Scientist: The target is a DUF1922 domain-containing protein from Thermoprotei, possibly just one domain: MVSYKIVRCPFCRGILAVKVGQKTKTCTYCGKRIKVSSLKALALAKDSKEAGLMVRFLKAKEAGLAHELYRSEKLKDRAQRI

The starting binder is an antibody Fv, numbered sequentially along each chain: VH: QVQLVQSGAEVKKPGASVKVSCKASGYTFTDADAHWVRQAPGQGLEWMGRISDDLNIIKYAPRLQDRVTMTRDTSTSTVYMELSSLRSEDTAVYYCARSSAPMSEYWGQGTTVTVSS VL: DVVMTQSPLSLPVTLGQPASISCKSSQSLVNSFGDNKLNWFQQRPGQSPRRLIYWATNRSSGVPDRFSGSGSGTDFTLKISRVEAEDVGVYYCMQSHEGLGTFGQGTRLEIK

Co-folded model of the target and the binder:
Amino acid sequence: MVSYKIVRCPFCRGILAVKVGQKTKTCTYCGKRIKVSSLKALALAKDSKEAGLMVRFLKAKEAGLAHELYRSEKLKDRAQRI
Amino acid sequence: QVQLVQSGAEVKKPGASVKVSCKASGYTFTDADAHWVRQAPGQGLEWMGRISDDLNIIKYAPRLQDRVTMTRDTSTSTVYMELSSLRSEDTAVYYCARSSAPMSEYWGQGTTVTVSS
Amino acid sequence: DVVMTQSPLSLPVTLGQPASISCKSSQSLVNSFGDNKLNWFQQRPGQSPRRLIYWATNRSSGVPDRFSGSGSGTDFTLKISRVEAEDVGVYYCMQSHEGLGTFGQGTRLEIK
């Protein structure tokens, strides 16, 4: 059950999510129209919430900040527990 | 069309603090990173730290981490850098740089901070 | 701590001739995506810095194709195929590995 794929804009290299089966998407960073069907998926996600988390994680990993993000998300999860 | 405008020049005494602002206009940033870089007179560039807007993560240069604080106000597209316990060696031009994606990066005009007794 | 070493520190060049600047890091700059986290900046006299190259080889928006970057791991090179008068300034490499930043000392390019 996969509704999203995570891709890299071929024009500006920004990481963004697109719906599975979507043919084109306007890049939220550079505004250029991306032909999605030819792009390699960096990751897959089942819904928009998971896609958003994956985009944030991959951007942090690219920047070398994954450890900091993982710690932050762990503390947030603990704070939300009942 | 994107413009980063920094706050004006400052003259400070040793031991004081300074807070420099950097406001983006002419374009709405999404998921932008901001970096602060300084340059002492006649010297090279020194990276001070970064604030990653979408990631909600801040990282400082180890040499400055005890004296520097970076904050943001997303409602005004403004980032701030505050340096405390100023010394004469902190006399420099302070630049902000912002980027929303790898291909494009924008720089402010620089803010001169002079620390003198 | 990552140390960045540039050479030469001063580079006099004749107009129309090529220029080459070396940058070496004390550690590998390759991230988990295989990208080399090495950037090149130009600072013209009296101006803010401008990024020329990101991730070792990619030109930033609006940068002329006479500028090119190469190298990987710890050894990187910026080349200018034909130096123009507007290229006068100081060139810096900068590592951005693991979310931190470190500039090299700078290379002053002058027209002789």

Where does it sit?

Colleague: Across a mostly helical stretch from target R56 to L75, plus strands and loops around target R8, R13 and Y29. All structures and binding changes here are computed predictions, not measurements.

Scientist: Heavy-chain M103 in CDR-H3 rests on target C12, while light-chain N58 in CDR-L2 has no stable contact. Is the predicted effect of M103P/N58Y on affinity positive, negative or null?

Colleague: Strongly positive, making this the current lead. The proline meets target Y29, and the tyrosine covers target F11, C12 and R13. Light-chain D35 gains a salt bridge to target R8, although CDR-H2 loses some polar contacts. The added ring packing probably helps, but neither change is tested alone.

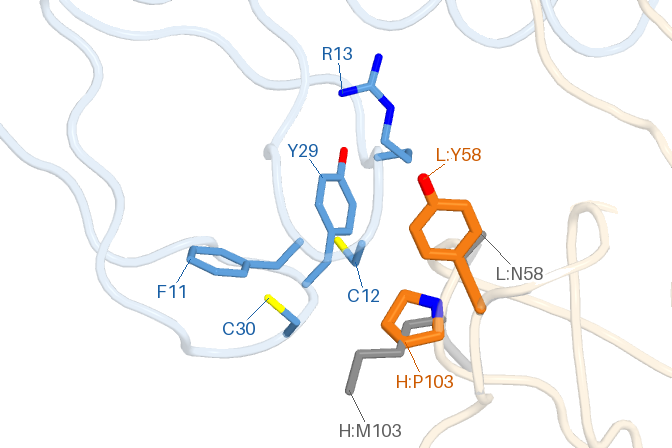
Heavy-chain M103P and light-chain N58Y near target F11, C12, R13 and Y29, with old side chains overlaid in gray, new ones orange and target residues blue. Throughout, dashed lines are the polar contacts of just the one model drawn; only those that persist from model to model count as bonds in the text.

Scientist: Light-chain F33 in CDR-L1 lies against target L58, K61 and E62, and light-chain W55 in CDR-L2 against target R13 and E62. Is F33I/W55A predicted to be better, worse or tied?

Colleague: Much worse. Isoleucine no longer reaches target L58, and alanine holds no lasting contact. Broad aromatic faces likely cover these long target side chains better.

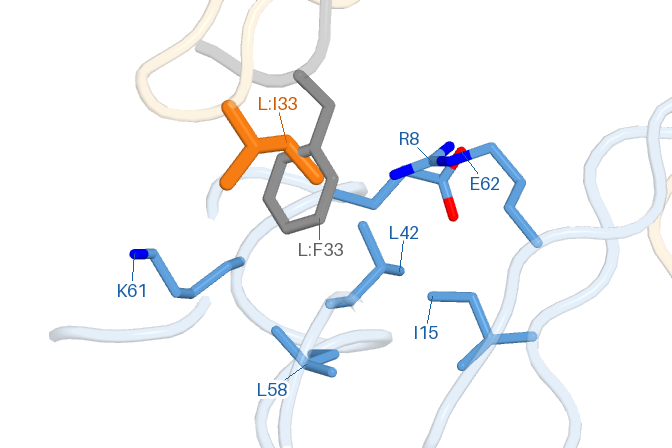
Light-chain F33I beside target L58, K61 and E62.

Scientist: Heavy-chain D54 in CDR-H2 forms a salt bridge with target R56, and light-chain framework Y54 hydrogen-bonds to the target C12 backbone. Does heavy-chain D54K with light-chain F33N/Y54L enhance predicted binding?

Colleague: No, it sharply reduces it, and no reliable complex emerges. Plausibly, lysine repels target R56 while the light chain loses packing and a hydrogen bond.

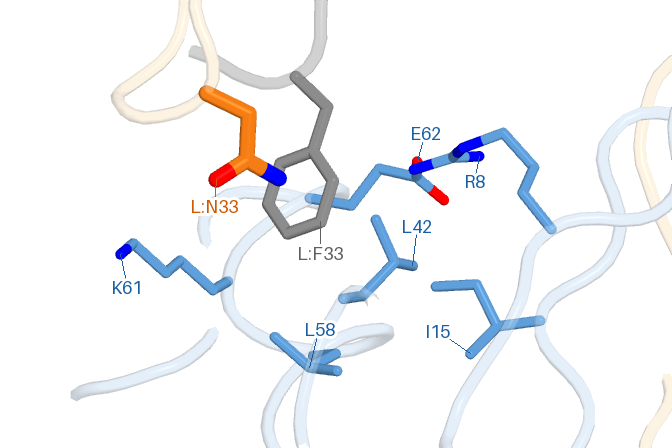
Light-chain F33N with target L58, K61 and E62.

Scientist: In CDR-H2, heavy-chain I57 touches target L65, E68 and L69, and heavy-chain K59 pairs with target E68. How is heavy-chain I57H/K59M with light-chain Y54F expected to affect affinity?

Colleague: Very negatively. The binder's placement is uncertain, but losing an aliphatic contact, a charge pair and the tyrosine hydroxyl could each contribute.

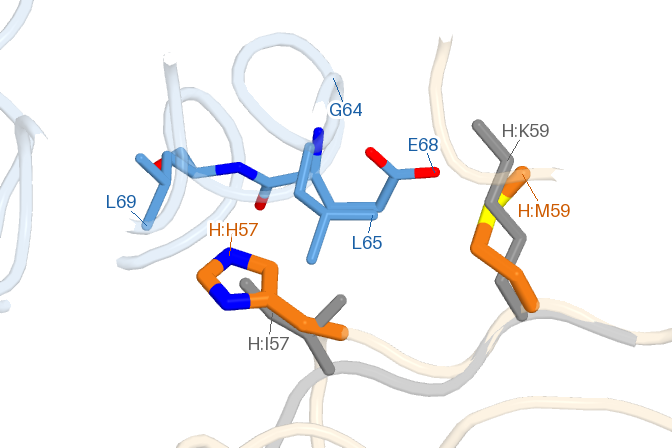
Heavy-chain I57H/K59M, laid onto the earlier pose, near target L65, E68 and L69.

Scientist: Light-chain N31 in CDR-L1 hydrogen-bonds to target E62, and light-chain G99 in CDR-L3 bonds backbone to backbone with target A63. How would you tag the prediction for N31Y/G99A?

Colleague: Far worse, with no dependable structure to inspect. I suspect these close approaches to the target backbone leave little room for larger residues.

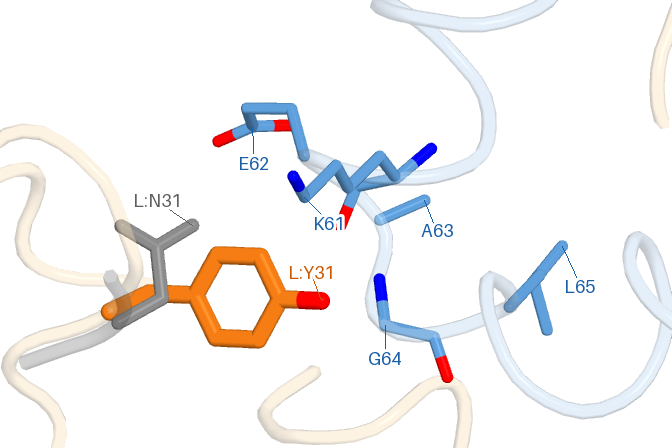
Light-chain N31Y, superimposed on the earlier pose, near target E62 and A63.

Scientist: Heavy-chain K59 also leans on target L65, while light-chain S96 in CDR-L3 grazes target A63. Does K59S/S96R strengthen modelled binding?

Colleague: No, it weakens it greatly. The new serine only brushes target L65, the salt bridge to target E68 disappears, and arginine finds no steady partner. Both the lost pairing and an unpaired charge may be costly.

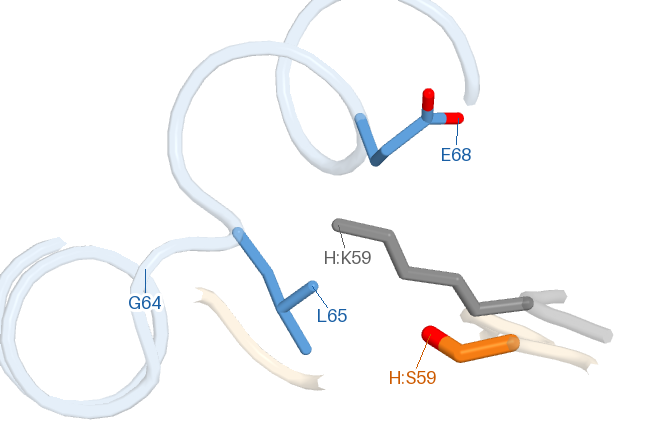
Heavy-chain K59S beside target L65 and E68.

Scientist: Heavy-chain D54L replaces the partner of target R56, and light-chain Y58N replaces the ring over target F11, C12 and R13. Together, is their predicted effect positive, negative or null?

Colleague: Strongly negative. Leucine contacts target R56 and K59 and adds a backbone hydrogen bond, but asparagine scarcely reaches target F11 and R13. Lost aromatic coverage is a likely cause, though the changes aren't separated.

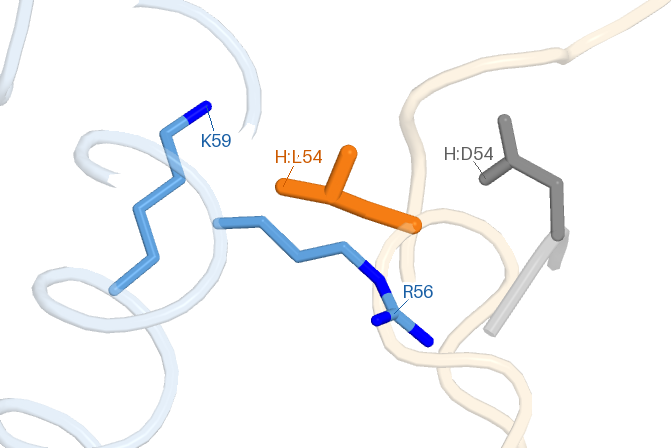
Heavy-chain D54L near target R56 and K59, with the old binder laid onto the new pose.

Scientist: Heavy-chain S52 in CDR-H2 has no regular contact, and light-chain Y58 still covers that patch around target F11. Is S52L/Y58F predicted to be better, worse or tied?

Colleague: Better, and it becomes the current lead. Leucine reaches target A60 and L65, while phenylalanine keeps target F11 and R13. The pair seems to add hydrophobic contact on the helical face while preserving the ring's role.

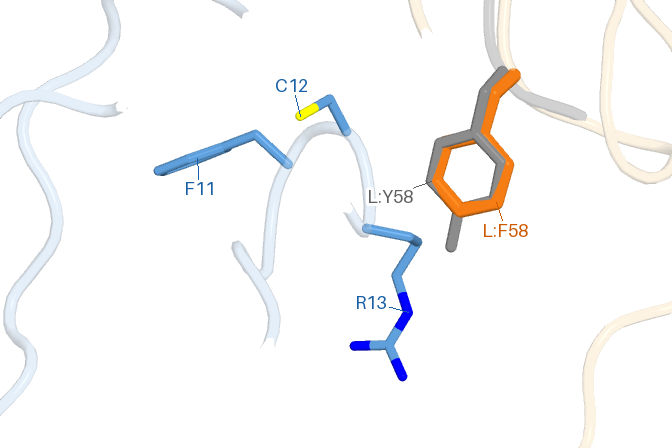
Light-chain Y58F beside target F11, C12 and R13.

Scientist: Light-chain K37 in CDR-L1 forms a salt bridge with target E62, while light-chain F33 and heavy-chain I57 touch target leucines. Does heavy-chain I57R with light-chain F33H/K37H enhance predicted binding?

Colleague: No, it falls steeply, leaving no trustworthy pose. More polar residues may suit those leucines poorly, and histidine, being mostly neutral, is unlikely to preserve the salt bridge.

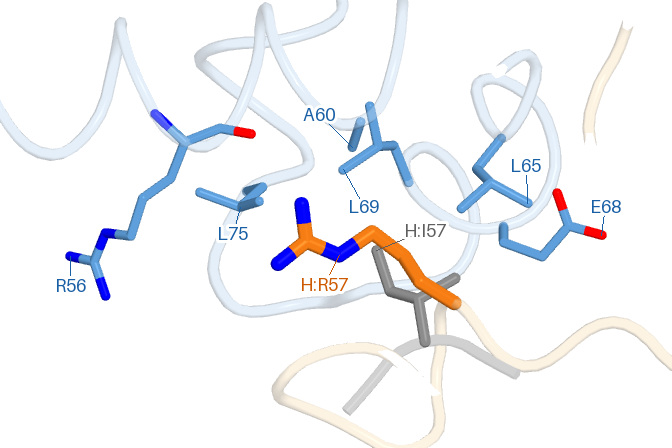
Heavy-chain I57R, placed on the earlier pose, near target L65, E68 and L69.

Scientist: Heavy-chain P103 nestles against target C12, Y29 and C30. Light-chain D35 in CDR-L1 pairs with target R8 but sits near the like-charged target E62. Which way, if any, does P103F/D35M move computed affinity?

Colleague: Far down. The geometry is unresolved, but phenylalanine may crowd the proline's niche, and methionine gives up the attraction along with the repulsion.

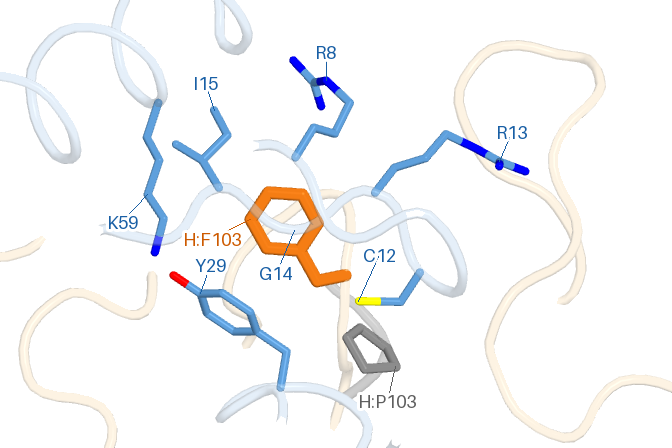
Heavy-chain P103F among target C12, G14 and Y29.

Scientist: Heavy-chain E105 in CDR-H3 makes no consistent contact, and light-chain F58 touches target F11 and R13. What tag does the prediction give E105Q/F58Y?

Colleague: Roughly a tie, so the current lead stays. Glutamine is similarly unengaged, and tyrosine touches the same residues, suggesting that the ring matters more than its hydroxyl.

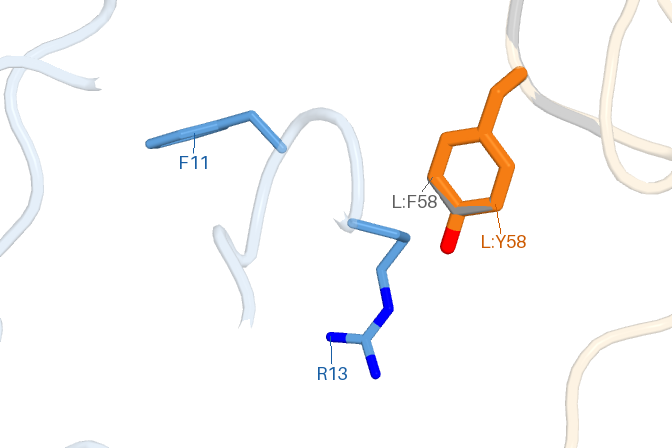
Light-chain F58Y against target F11 and R13.

Scientist: Heavy-chain A101 in CDR-H3 rests on target Y29. Does A101V improve expected binding when combined with light-chain D35G/S96Y, at the contacts with target R8 and A63?

Colleague: No, it reduces it greatly. Without a credible pose, contacts can't explain why. Crowding, a looser loop and the missing salt bridge are all candidates.

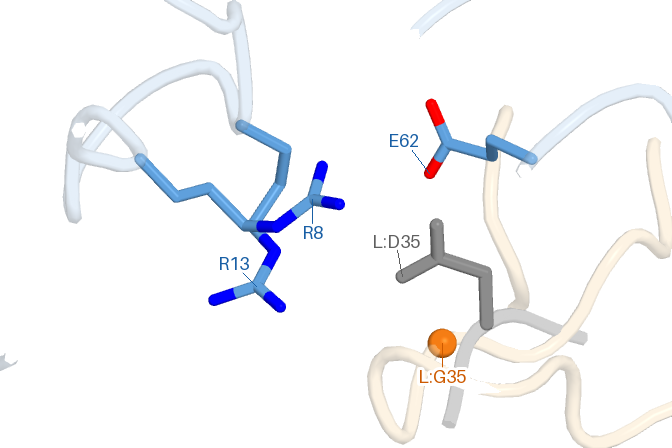
Light-chain D35G near target R8, R13 and E62.

Scientist: Heavy-chain D54E/I57Y with light-chain Y54W enlarges the residues facing target R56, L65 and C12, respectively. Is the predicted effect positive, negative or null?

Colleague: Heavily negative, and the docking is uncertain. Glutamate keeps the charge, but the bigger rings may fit badly, and tryptophan lacks the hydroxyl that likely bonds to the target backbone.

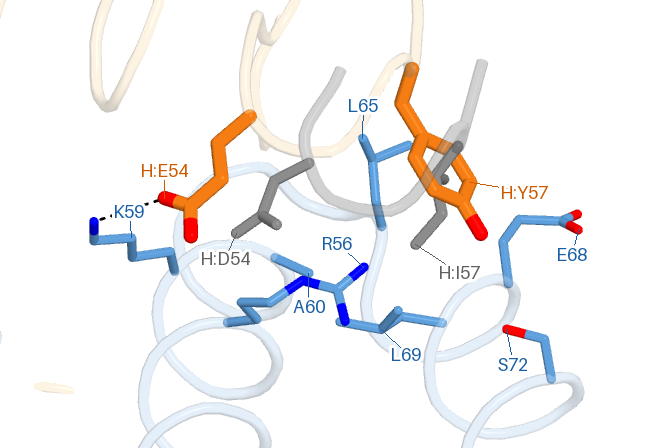
Heavy-chain D54E/I57Y near target R56, L65, E68 and L69.

Scientist: Heavy-chain A101 touches target Y29, and light-chain K37 and W55 both meet target E62. Is A101F/K37N/W55D modelled as better, worse or tied?

Colleague: Much worse, with no settled arrangement. Phenylalanine may be too large, and target E62 would face an acid while losing its positive partner.

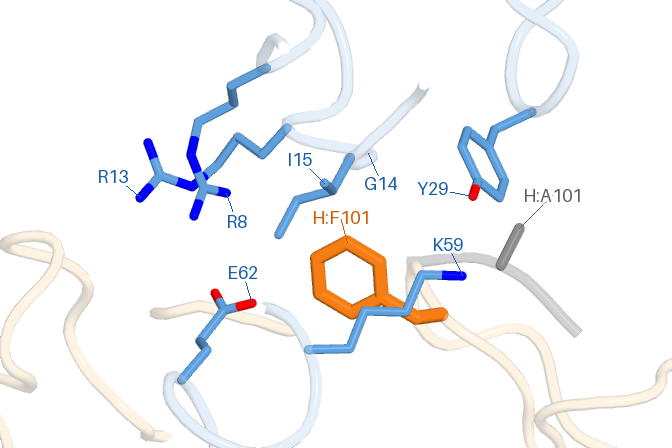
Heavy-chain A101F near target R13, G14 and Y29.

Scientist: In CDR-H2, heavy-chain D53 has no steady partner and heavy-chain D54 pairs with target R56. Light-chain S96 skims target A63. Does heavy-chain D53E/D54F with light-chain S96T enhance predicted binding?

Colleague: Yes, and this becomes the current lead. Phenylalanine lies against target R56, and heavy-chain D31 in CDR-H1 gains salt bridges to target R56 and K59. Glutamate and threonine add no contacts. The arginine may benefit from having both a ring and an acid nearby, though no single change can be credited.

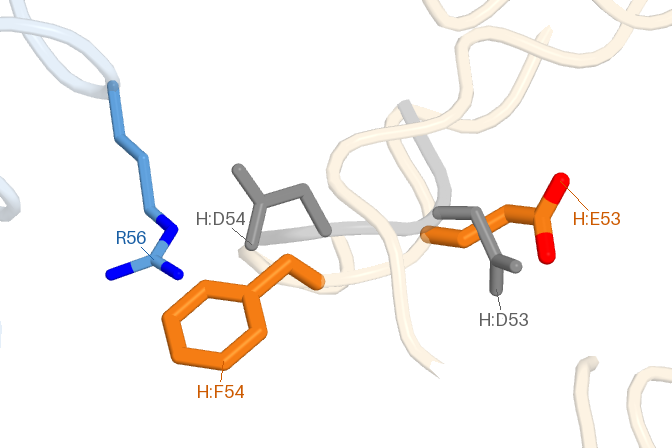
Heavy-chain D53E/D54F beside target R56.

Scientist: In CDR-L3, light-chain T96 lightly touches target A63, and light-chain E98 brushes target A63 and G64. What is the expected effect of T96Y/E98H on affinity?

Colleague: Strongly negative. Tyrosine still only grazes target A63, and histidine has no stable contact. Some packing appears elsewhere, but heavy-chain D31 loses its bridge to target K59, and light-chain N31 its bond to the target E62 backbone. The added bulk may shift the interface.

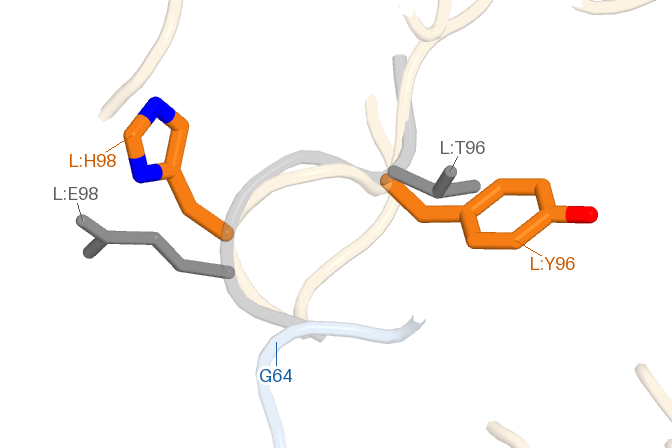
Light-chain T96Y/E98H near target G64.

Scientist: Which design comes out best overall?

Colleague: The one carrying heavy-chain S52L/D53E/D54F/M103P and light-chain N58F/S96T. It is predicted to bind far better than the start, with a confidently modelled interface: VH: QVQLVQSGAEVKKPGASVKVSCKASGYTFTDADAHWVRQAPGQGLEWMGRILEFLNIIKYAPRLQDRVTMTRDTSTSTVYMELSSLRSEDTAVYYCARSSAPPSEYWGQGTTVTVSS VL: DVVMTQSPLSLPVTLGQPASISCKSSQSLVNSFGDNKLNWFQQRPGQSPRRLIYWATFRSSGVPDRFSGSGSGTDFTLKISRVEAEDVGVYYCMQTHEGLGTFGQGTRLEIK

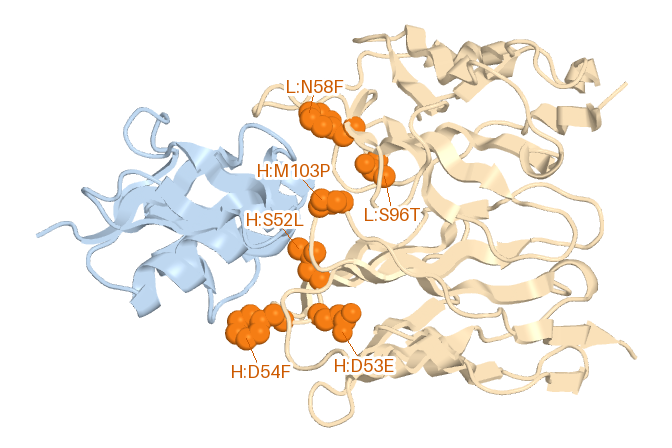
The final complex, with the target pale blue, the binder pale orange and side chains that differ from the start as orange spheres.

Scientist: So what does this target want from a binder?

Colleague: On the helical face, the predictions favor aliphatic residues at heavy-chain 52, 55 and 57, around target F57, A60, L65 and L69. They favor rings at heavy-chain 54 against target R56, light-chain 33 against target L58 and K61, and light-chain 55 and 58 around target R13. Compact heavy-chain A101, P102 and P103 suit target Y29.

The favored charge pairs join heavy-chain D31 to target R56 and K59, heavy-chain K59 to target E68, light-chain D35 to target R8, and light-chain K37 to target E62. Light-chain N31, Y54 and G99 hydrogen-bond to the target backbone.

The predictions argue against stripping away those rings or polar partners, and against bulk at heavy-chain 101 and 103 or light-chain 96. Because every variant combines changes, each single-position preference remains an inference.